Antibody Fv mutations against a bacterial dodecin domain-containing protein

The target is a dodecin domain-containing protein from bacteria. Its binding site covers a largely hydrophobic helix face, with charged residues at the edges, and the adjoining strands and loops.

Target sequence: MVEKTIDLIGSSSTSIEDAVSLAVARAAVTISGIYHVELSDISAVVEDGLVSRWKVKIKATFPVKDRVHE

Starting antibody Fv: VH: QVQLVQSGAEVKKPGASVKVSCKASGYTFTDYAINWMRQAPGQGLEWMGWIDPGSGDTTYADKFQGRVTFTLDTSISTAYMELSRLRSDDTAVYYCAREPDEDYAIIFQYWGQGTLVTVSS VL: DVVMTQSPLSLPVTLGQPASISCRSSQSAEAALGVKLLHWYLQKPGQSPQLLIYLGSNRASGVPDRFSGSGSGTDFTLKISRVEAEDVGVYYCMQIQPGSATFGQGTKLEIK

Predicted starting complex, target first:
């Protein structure tokens, strides 16, 4: 089995979890079989002393078909 | 303010083609995918596919594969849907829609006003 | 192919009473980490559809908290705690799979 990873950025005004969920949902539009997600960066935009937005970078891992060596 | 404005109603004969336009304003056109849906009179919504203006990549729903083509004119921020070999059951209101501001998954937050296409002999 | 089934198809409700709409899918709507690829839309009479709930349970911006979504796997529910006159219209669930999106057939909510 050959695996591939892609990087995605999610953003949410609600939570880190929501930001991750939205990034996964974006990947799932074209990619089936995502089985591992790694959070590599988490940051926040702060306005008036409050977090206004979470940003998360994820690495999503999924299988690709192995090409036969012949 | 995000706005999607569609072309006017069309009346077509069976076997013809129709091309519906969707002009976008209020945002950077190439940043967000455009999805196309239709709704036959008195019926539910049906997804037709999407186009990514940044890459030009398209995905067509299986039912429409081979009959529908999505194109763009980025110079005027406009997406097009062309449906060929029209049949009477293609009579519907056709909608374009854009995803939310925060590059979310396929979620249709902004919708055009709809374009009625009538196919009659 | 994904088949989405809504129940009921017609929902007459008395103002101020709760309403509940079911959406069932032939295939799980869950992705990695339990993310739910299921959304709800409302089409009011004479209007384009509008987003109500995304990813199973999140209210879209401007949607009143009397609307809530729940569910998992193949079974999802939209609830309105107290129906108001402005809630009249057709409610659609929609599921995403790679390369496709499928709407339910719709539930027409009307005031009796």
């Amino acid at each position: 089995m050959v695996e591939k990873t892609i990087d995605l950025i999610g953003s949410s005004s609600t939570s880190i979890e929501d930001a991750v969920s939205l990034a996964v949902a974006r990947a799932a539009v074209t990619i089936s079989g995502i089985y591992h997600v790694e959070l590599s960066d988490i940051s926040a935009v702060v306005e008036d002393g409050l977090v206004s937005r979470w940003k998360v970078k994820i690495k999503a891992t999924f299988p690709v078909k192995d090409r036969v060596h012949e | 303010q995000v706005q999607l404005v569609q072309s006017g109603a069309e009346v077509k004969k069976p076997g013809a083609s129709v091309k519906v336009s969707c002009k976008a304003s209020g945002y950077t056109f190439t940043d967000y995918a455009i999805n196309w849906m239709r709704q036959a009179p008195g019926q539910g919504l049906e997804w037709m596919g999407w186009i990514d203006p940044g890459s030009g990549d398209t995905t067509y729903a299986d039912k429409f594969q081979g009959r529908v083509t999505f194109t763009l004119d980025t110079s005027i921020s406009t997406a097009y849907m062309e449906l060929s070999r029209l049949r009477s059951d293609d009579t519907a209101v056709y909608y374009c829609a854009r995803e939310p501001d925060e590059d979310y998954a396929i979620i249709f937050q902004y919708w055009g006003q709809g374009t009625l296409v009538t196919v009659s002999s | 192919d994904v088949v989405m089934t809504q129940s009921p198809l017609s929902l007459p409700v008395t103002l101020g009473q709760p309403a509940s709409i079911s959406c069932r899918s032939s295939q799980s709507a869950e992705a990695a980490l339990g993310v739910k690829l299921l959304h709800w839309y409302l089409q009011k009479p004479g209007q384009s559809p509008q987003l109500l709930i995304y990813l199973g349970s999140n209210r879209a911006s401007g949607v009143p908290d009397r609307f809530s979504g729940s569910g998992s796997g193949t079974d999802f529910t939209l609830k309105i705690s107290r129906v108001e006159a402005e809630d009249v219209g057709v409610y659609y669930c929609m599921q995403i799979q790679p390369g496709s999106a499928t709407f339910g057939q719709g539930t027409k909510l009307e005031i009796k």

Numbering is sequential along each chain, not by an antibody scheme. All structures and effects on binding here are computed, not measured, and reflect how a prediction judges the interface.

At the start, heavy-chain CDR-H3 lies against target S11, L22, A25, R26 and V29, while the light chain follows the helix from target D18 and reaches past its end to target V37. Each mutant is made from, and compared with, the working design, meaning the best design so far.

Mutant 1. According to the prediction, the light-chain A32E/L33H mutant binds the target worse than the working design. In CDR-L1, A32 rests on target I34 and L33 on target V37. The mutant cannot be placed reliably, but charged or polar side chains are plausibly poor partners for these aliphatic residues.

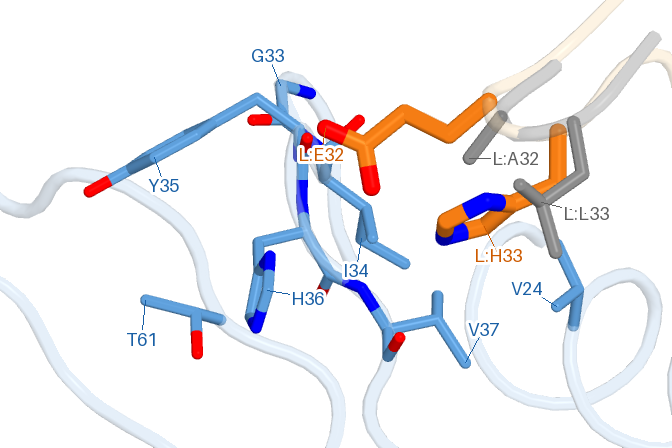
Light-chain A32E/L33H laid onto the earlier pose near target I34 and V37, with old side chains gray, new ones orange and target residues blue. These views use one predicted model apiece and draw its polar contacts as dashes; the description keeps to bonds found in a majority of the models.

Mutant 2. Predicted affinity following light-chain L33T/V35M turns out lower. These CDR-L1 positions normally cover target V37 and target S21 and V24, respectively. Threonine offers less hydrophobic surface than leucine, and methionine is longer and more flexible than valine. Either could spoil the fit, though the new binding geometry is uncertain.

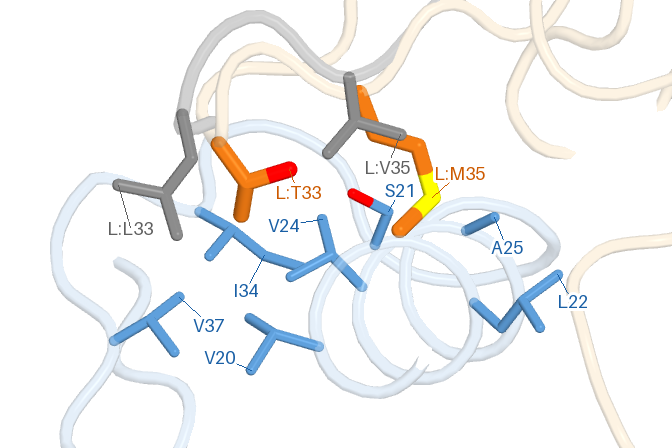
Light-chain L33T/V35M laid onto the earlier pose near target S21, V24 and V37.

Mutant 3. For this binder, heavy-chain I107P is predicted to hinder binding. I107, in CDR-H3, only grazes target L22, so that contact hardly explains the result, and the mutant has no dependable pose. Proline restricts the backbone and removes an amide hydrogen, which may distort the loop.

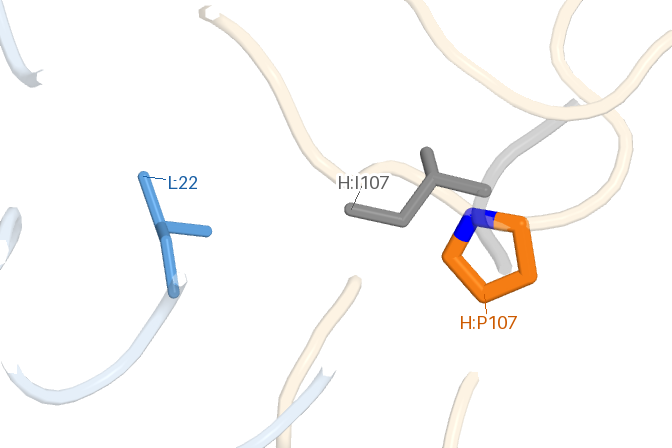
Heavy-chain I107P beside target L22.

Mutant 4. Basically, light-chain V35I/N58F pushes predicted binding downward. V35 sits against target S21 and V24, while N58 in CDR-L2 just brushes target D18. The mutant's contacts are unresolved. Isoleucine's extra carbon may crowd the helix, or phenylalanine may be a poor neighbor for the acidic side chain.

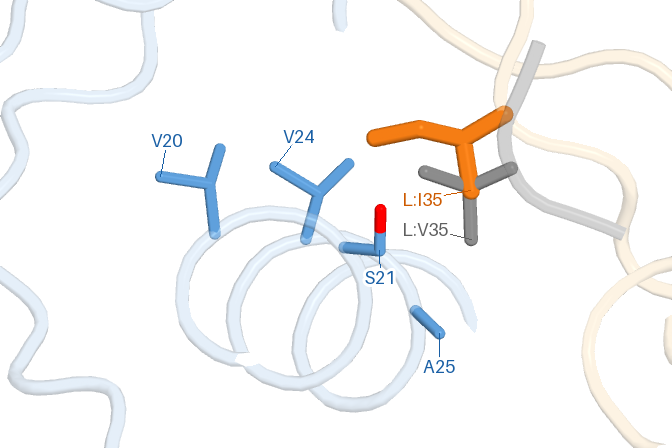
Light-chain V35I near target V20, S21, V24 and A25.

Mutant 5. The light-chain L55F mutant is predicted to bind worse than the working design. L55, in CDR-L2, nestles against target S21 and L22, and with phenylalanine there the complex has no trustworthy arrangement. Since this is the only mutation, a rigid ring seems to suit this patch less well than the smaller, branched leucine.

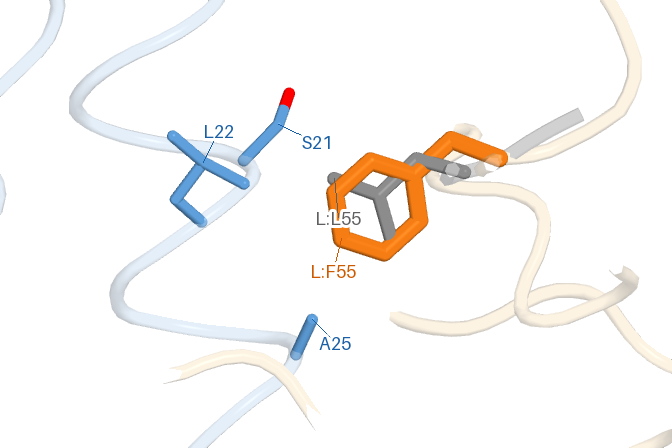
Light-chain L55F beside target S21, L22 and A25.

Mutant 6. Computed affinity following light-chain L55F/I96F turns out lower. The original side chains contact the helix, L55 at target S21 and L22, and I96 of CDR-L3 at target V29. No clear binding mode emerges. L55F is already unfavorable alone, so all that can be said of I96F is that it does not rescue it.

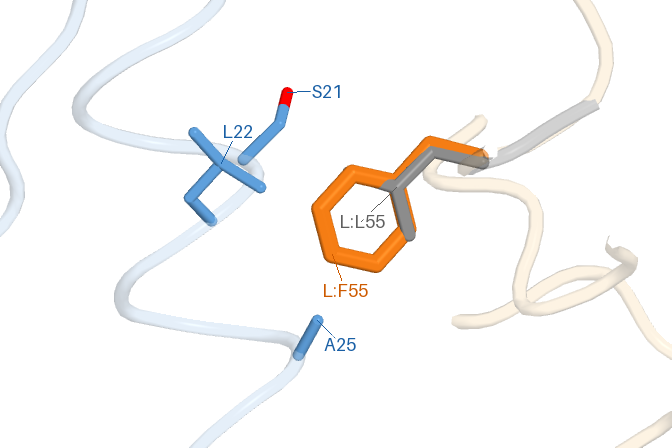
Light-chain L55F laid onto the earlier pose near target S21, L22 and A25.

Mutant 7. For this binder, heavy-chain Y104Q/I106L is predicted to help binding. In CDR-H3, Q104 keeps tyrosine's packing against target L22 but gives up its hydrogen bond to the target S11 backbone. L106 covers target V29, as isoleucine does. These contacts do not explain the gain, although a slimmer side chain or different branching might let the loop settle more easily. Both mutations enter the working design.

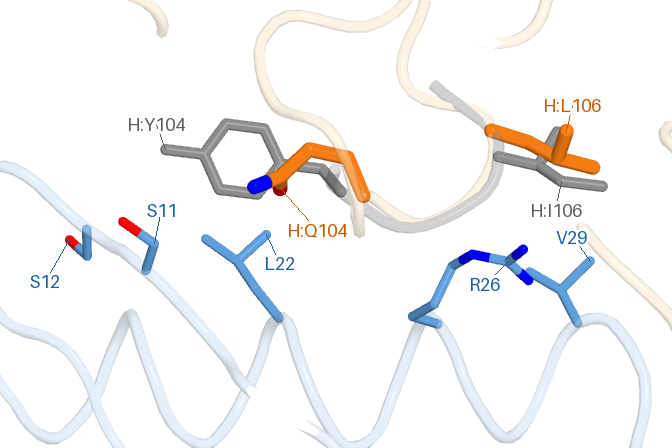
Heavy-chain Y104Q/I106L near target S11, L22, R26 and V29.

Mutant 8. Basically, heavy-chain A105V with light-chain A31S pushes modelled binding sharply downward. Heavy-chain A105 meets target A25, whereas light-chain A31 in CDR-L1 scarcely reaches target A28. An alanine-to-alanine contact implies a close approach that valine may obstruct, but the mutant's placement is unreliable and the serine could contribute too.

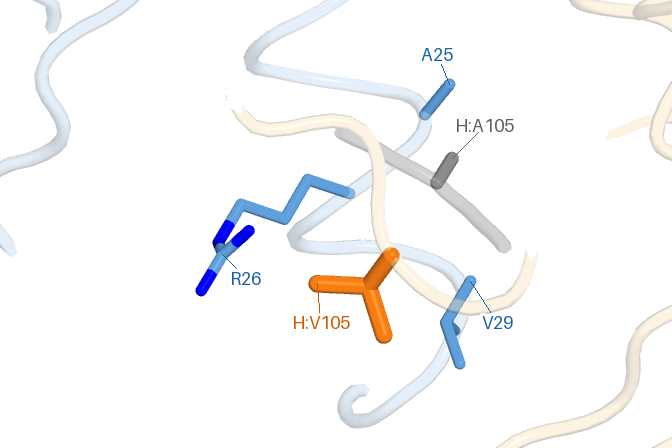
Heavy-chain A105V near target A25, R26 and V29.

Mutant 9. According to the prediction, heavy-chain A105I with light-chain A32W binds far worse than the working design. The alanines lie against target A25 and I34, respectively, and no convincing pose is found once they are replaced. Both new side chains are hydrophobic but much larger, which suggests crowding at one or both positions.

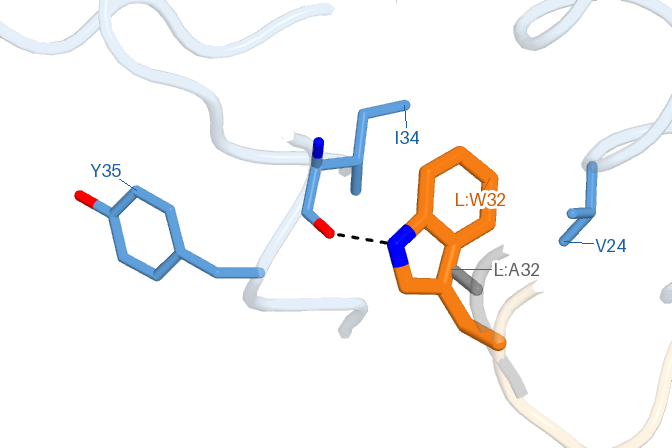
Light-chain A32W near target V24, I34 and Y35.

Mutant 10. Predicted affinity following heavy-chain D103N turns out much higher. D103 forms a salt bridge with target R26 in the starting design but only skims it in the working design. N103 instead hydrogen-bonds to the target S11 backbone and packs against target S11 and L22, while heavy-chain Q104 leaves target L22. The neutral amide can donate a hydrogen bond and probably tolerates burial beside leucine better than a carboxylate does. D103N is carried forward.

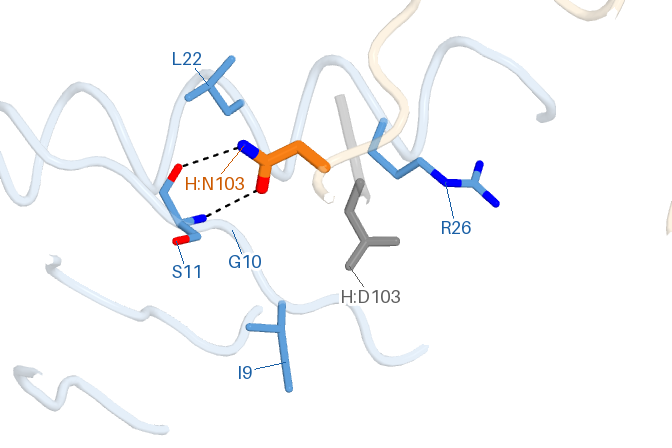
Heavy-chain D103N near target S11, L22 and R26.

Mutant 11. For this binder, heavy-chain D101G/A105S is expected to hinder binding severely. D101 in CDR-H3 lightly touches target S11, L22 and R53, while glycine makes no lasting contact. S105 still sits on target A25. Such modest contact changes leave the size of the loss unexplained. Glycine may loosen the loop and remove an attraction to target R53, or serine may bring a hydroxyl into a nonpolar spot.

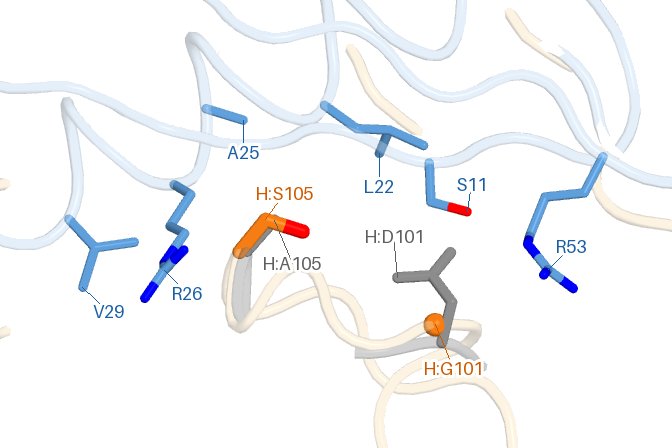
Heavy-chain D101G/A105S near target S11, L22, A25 and R53.

Mutant 12. Basically, heavy-chain Q104Y/L106F pushes predicted binding steeply downward. Q104, which by now hydrogen-bonds to and lies along target R26, gives way to a tyrosine on target L22. F106 stays on target V29. Meanwhile heavy-chain N103 loses its bond to the target S11 backbone and its packing against target L22, and light-chain I96 loses target V29. The rings may be displacing neighbors that already occupy these surfaces.

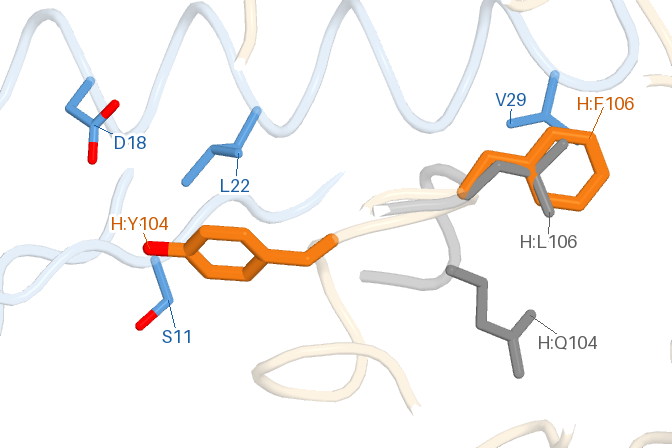
Heavy-chain Q104Y/L106F near target S11, L22 and V29, with the old binder laid onto the new pose.

Mutant 13. The light-chain V35T/P98L mutant is predicted to bind far worse than the working design. V35 contacts target S21 and V24, and P98 in CDR-L3 lies on target T30 and S32 at the helix end. Where the replacements would sit is unclear. Threonine adds polarity beside a target valine, and leucine removes proline's backbone constraint, so either could be responsible.

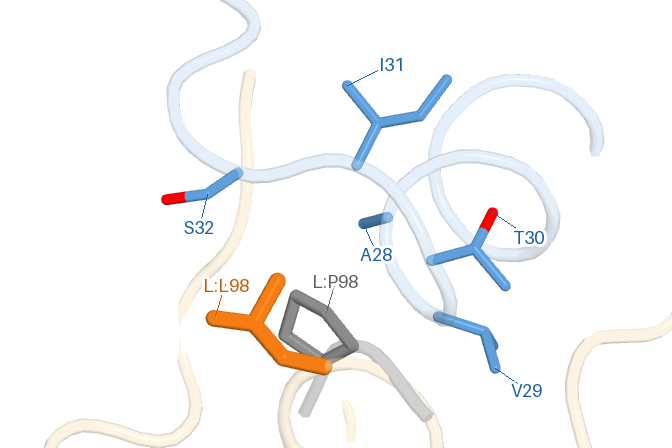
Light-chain P98L near target V29, T30, I31 and S32.

Mutant 14. Modelled affinity following heavy-chain P100L with light-chain Y54R turns out higher. The framework tyrosine hydrogen-bonds to target D18 and packs against target D18 and L22, and arginine trades these contacts for a salt bridge to D18. Heavy-chain position 100 has no persistent target contact before or after, yet nearby heavy-chain E102 gains a hydrogen bond and packing with target S11. Charge pairing, a reshaped CDR-H3 or both may account for the gain. Both mutations join the working design.

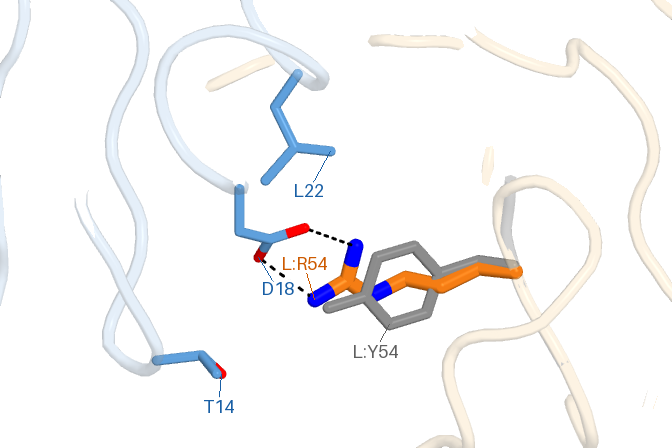
Light-chain Y54R near target T14, D18 and L22.

Mutant 15. For this binder, light-chain R54H is predicted to hinder binding. The salt bridge to target D18 disappears, and histidine finds no stable contact in its place. As histidine is shorter and mostly neutral, this single mutation suggests that arginine's reach and charge matter here.

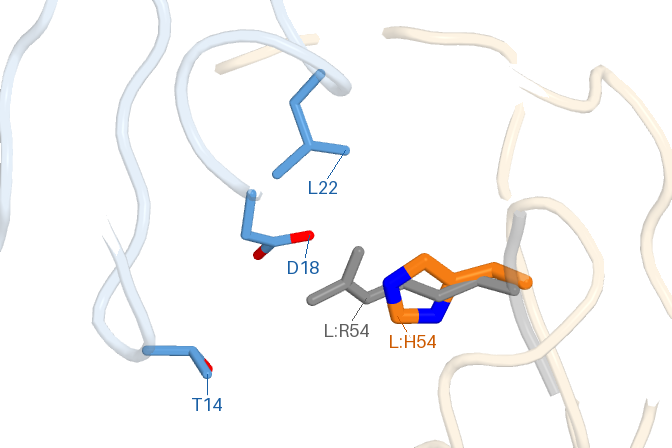
Light-chain R54H near target T14, D18 and L22.

Mutant 16. Basically, light-chain L37W pushes computed binding strongly downward. L37 in CDR-L1 spans target A25 and A28, whereas tryptophan retains only A28. These alanines form a low, nonpolar stretch of helix, and the bulky indole probably cannot lie as snugly across it.

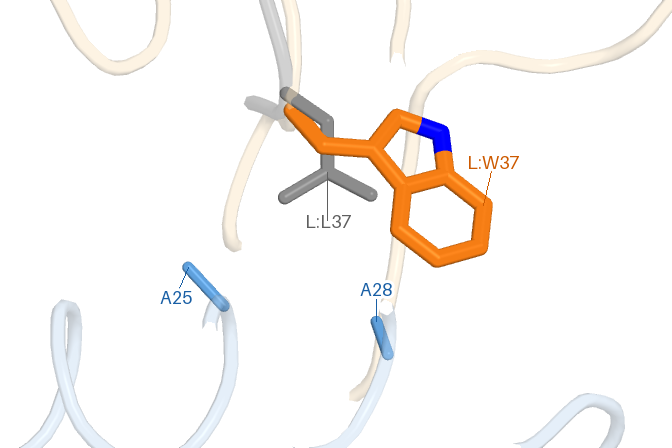
Light-chain L37W beside target A25 and A28.

Mutant 17. According to the prediction, the heavy-chain E102D/Q104Y mutant binds worse than the working design. E102 hydrogen-bonds to and packs against target S11 and forms salt bridges with target R53 and K55, but D102 merely grazes S11. Position 104 has only marginal contact with target R26 and V29 as either residue. Aspartate's shorter reach is the likelier cause, though it is not tested alone.

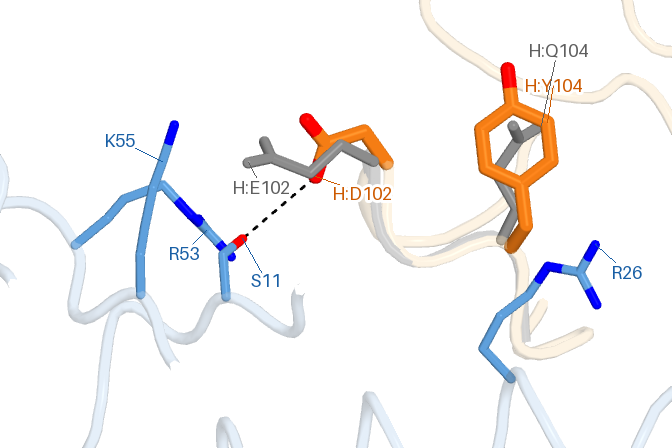
Heavy-chain E102D/Q104Y near target S11, R26, R53 and K55.

Mutant 18. Predicted affinity following heavy-chain A105R with light-chain L55F turns out much lower. The alanine fits against target A25 and the leucine against target S21 and L22, while the mutant yields no credible complex. L55F is unfavorable alone in the starting design, and a long, charged arginine facing target A25 plausibly adds to the damage.

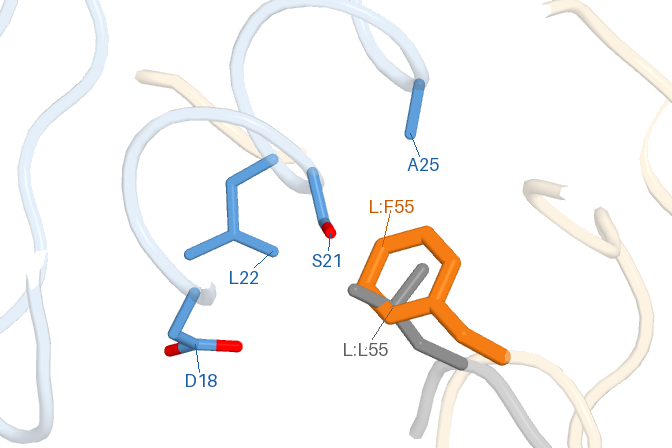
Light-chain L55F near target D18, S21, L22 and A25.

The best design overall is mutant 14, which carries heavy-chain P100L/D103N/Y104Q/I106L and light-chain Y54R. It is predicted to bind far better than the starting design, and its interface is modelled with confidence.

Final sequence: VH: QVQLVQSGAEVKKPGASVKVSCKASGYTFTDYAINWMRQAPGQGLEWMGWIDPGSGDTTYADKFQGRVTFTLDTSISTAYMELSRLRSDDTAVYYCARELDENQALIFQYWGQGTLVTVSS VL: DVVMTQSPLSLPVTLGQPASISCRSSQSAEAALGVKLLHWYLQKPGQSPQLLIRLGSNRASGVPDRFSGSGSGTDFTLKISRVEAEDVGVYYCMQIQPGSATFGQGTKLEIK

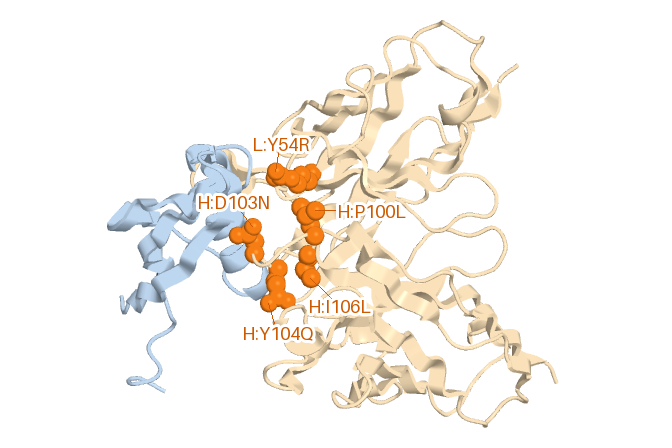
The whole final complex, with the target pale blue, the binder pale orange and side chains that differ from the start as orange spheres.

Along the target helix and just beyond it, the predictions favor compact, nonpolar side chains. Heavy-chain A105 and light-chain L37 cover target A25, and heavy-chain L106 and light-chain I96 share target V29. Light-chain V35 and L55 surround target S21, while light-chain A32 and L33 meet target I34 and V37. At the helix end, light-chain P98 packs against the target and light-chain G99 makes a backbone hydrogen bond to target V29.

Around this core, the predictions favor matched polar groups: a neutral amide at heavy-chain 103 for the target S11 backbone, a long cation at light-chain 54 for target D18, and acidic heavy-chain D101 and E102 for target R53, with the glutamate also reaching target K55. Heavy-chain L100, Q104 and L106 belong to favorable pairs, but their separate contributions are unknown.

The clearest things to avoid, from single mutations, are aromatic bulk at light-chain 37 and 55, histidine at light-chain 54 and proline at heavy-chain 107. On the weaker evidence of paired mutations, the predictions also disfavor replacing heavy-chain A105, shortening the acidic side chains of CDR-H3, placing rings at heavy-chain 104 and 106, and making the hydrophobic contacts of CDR-L1 polar.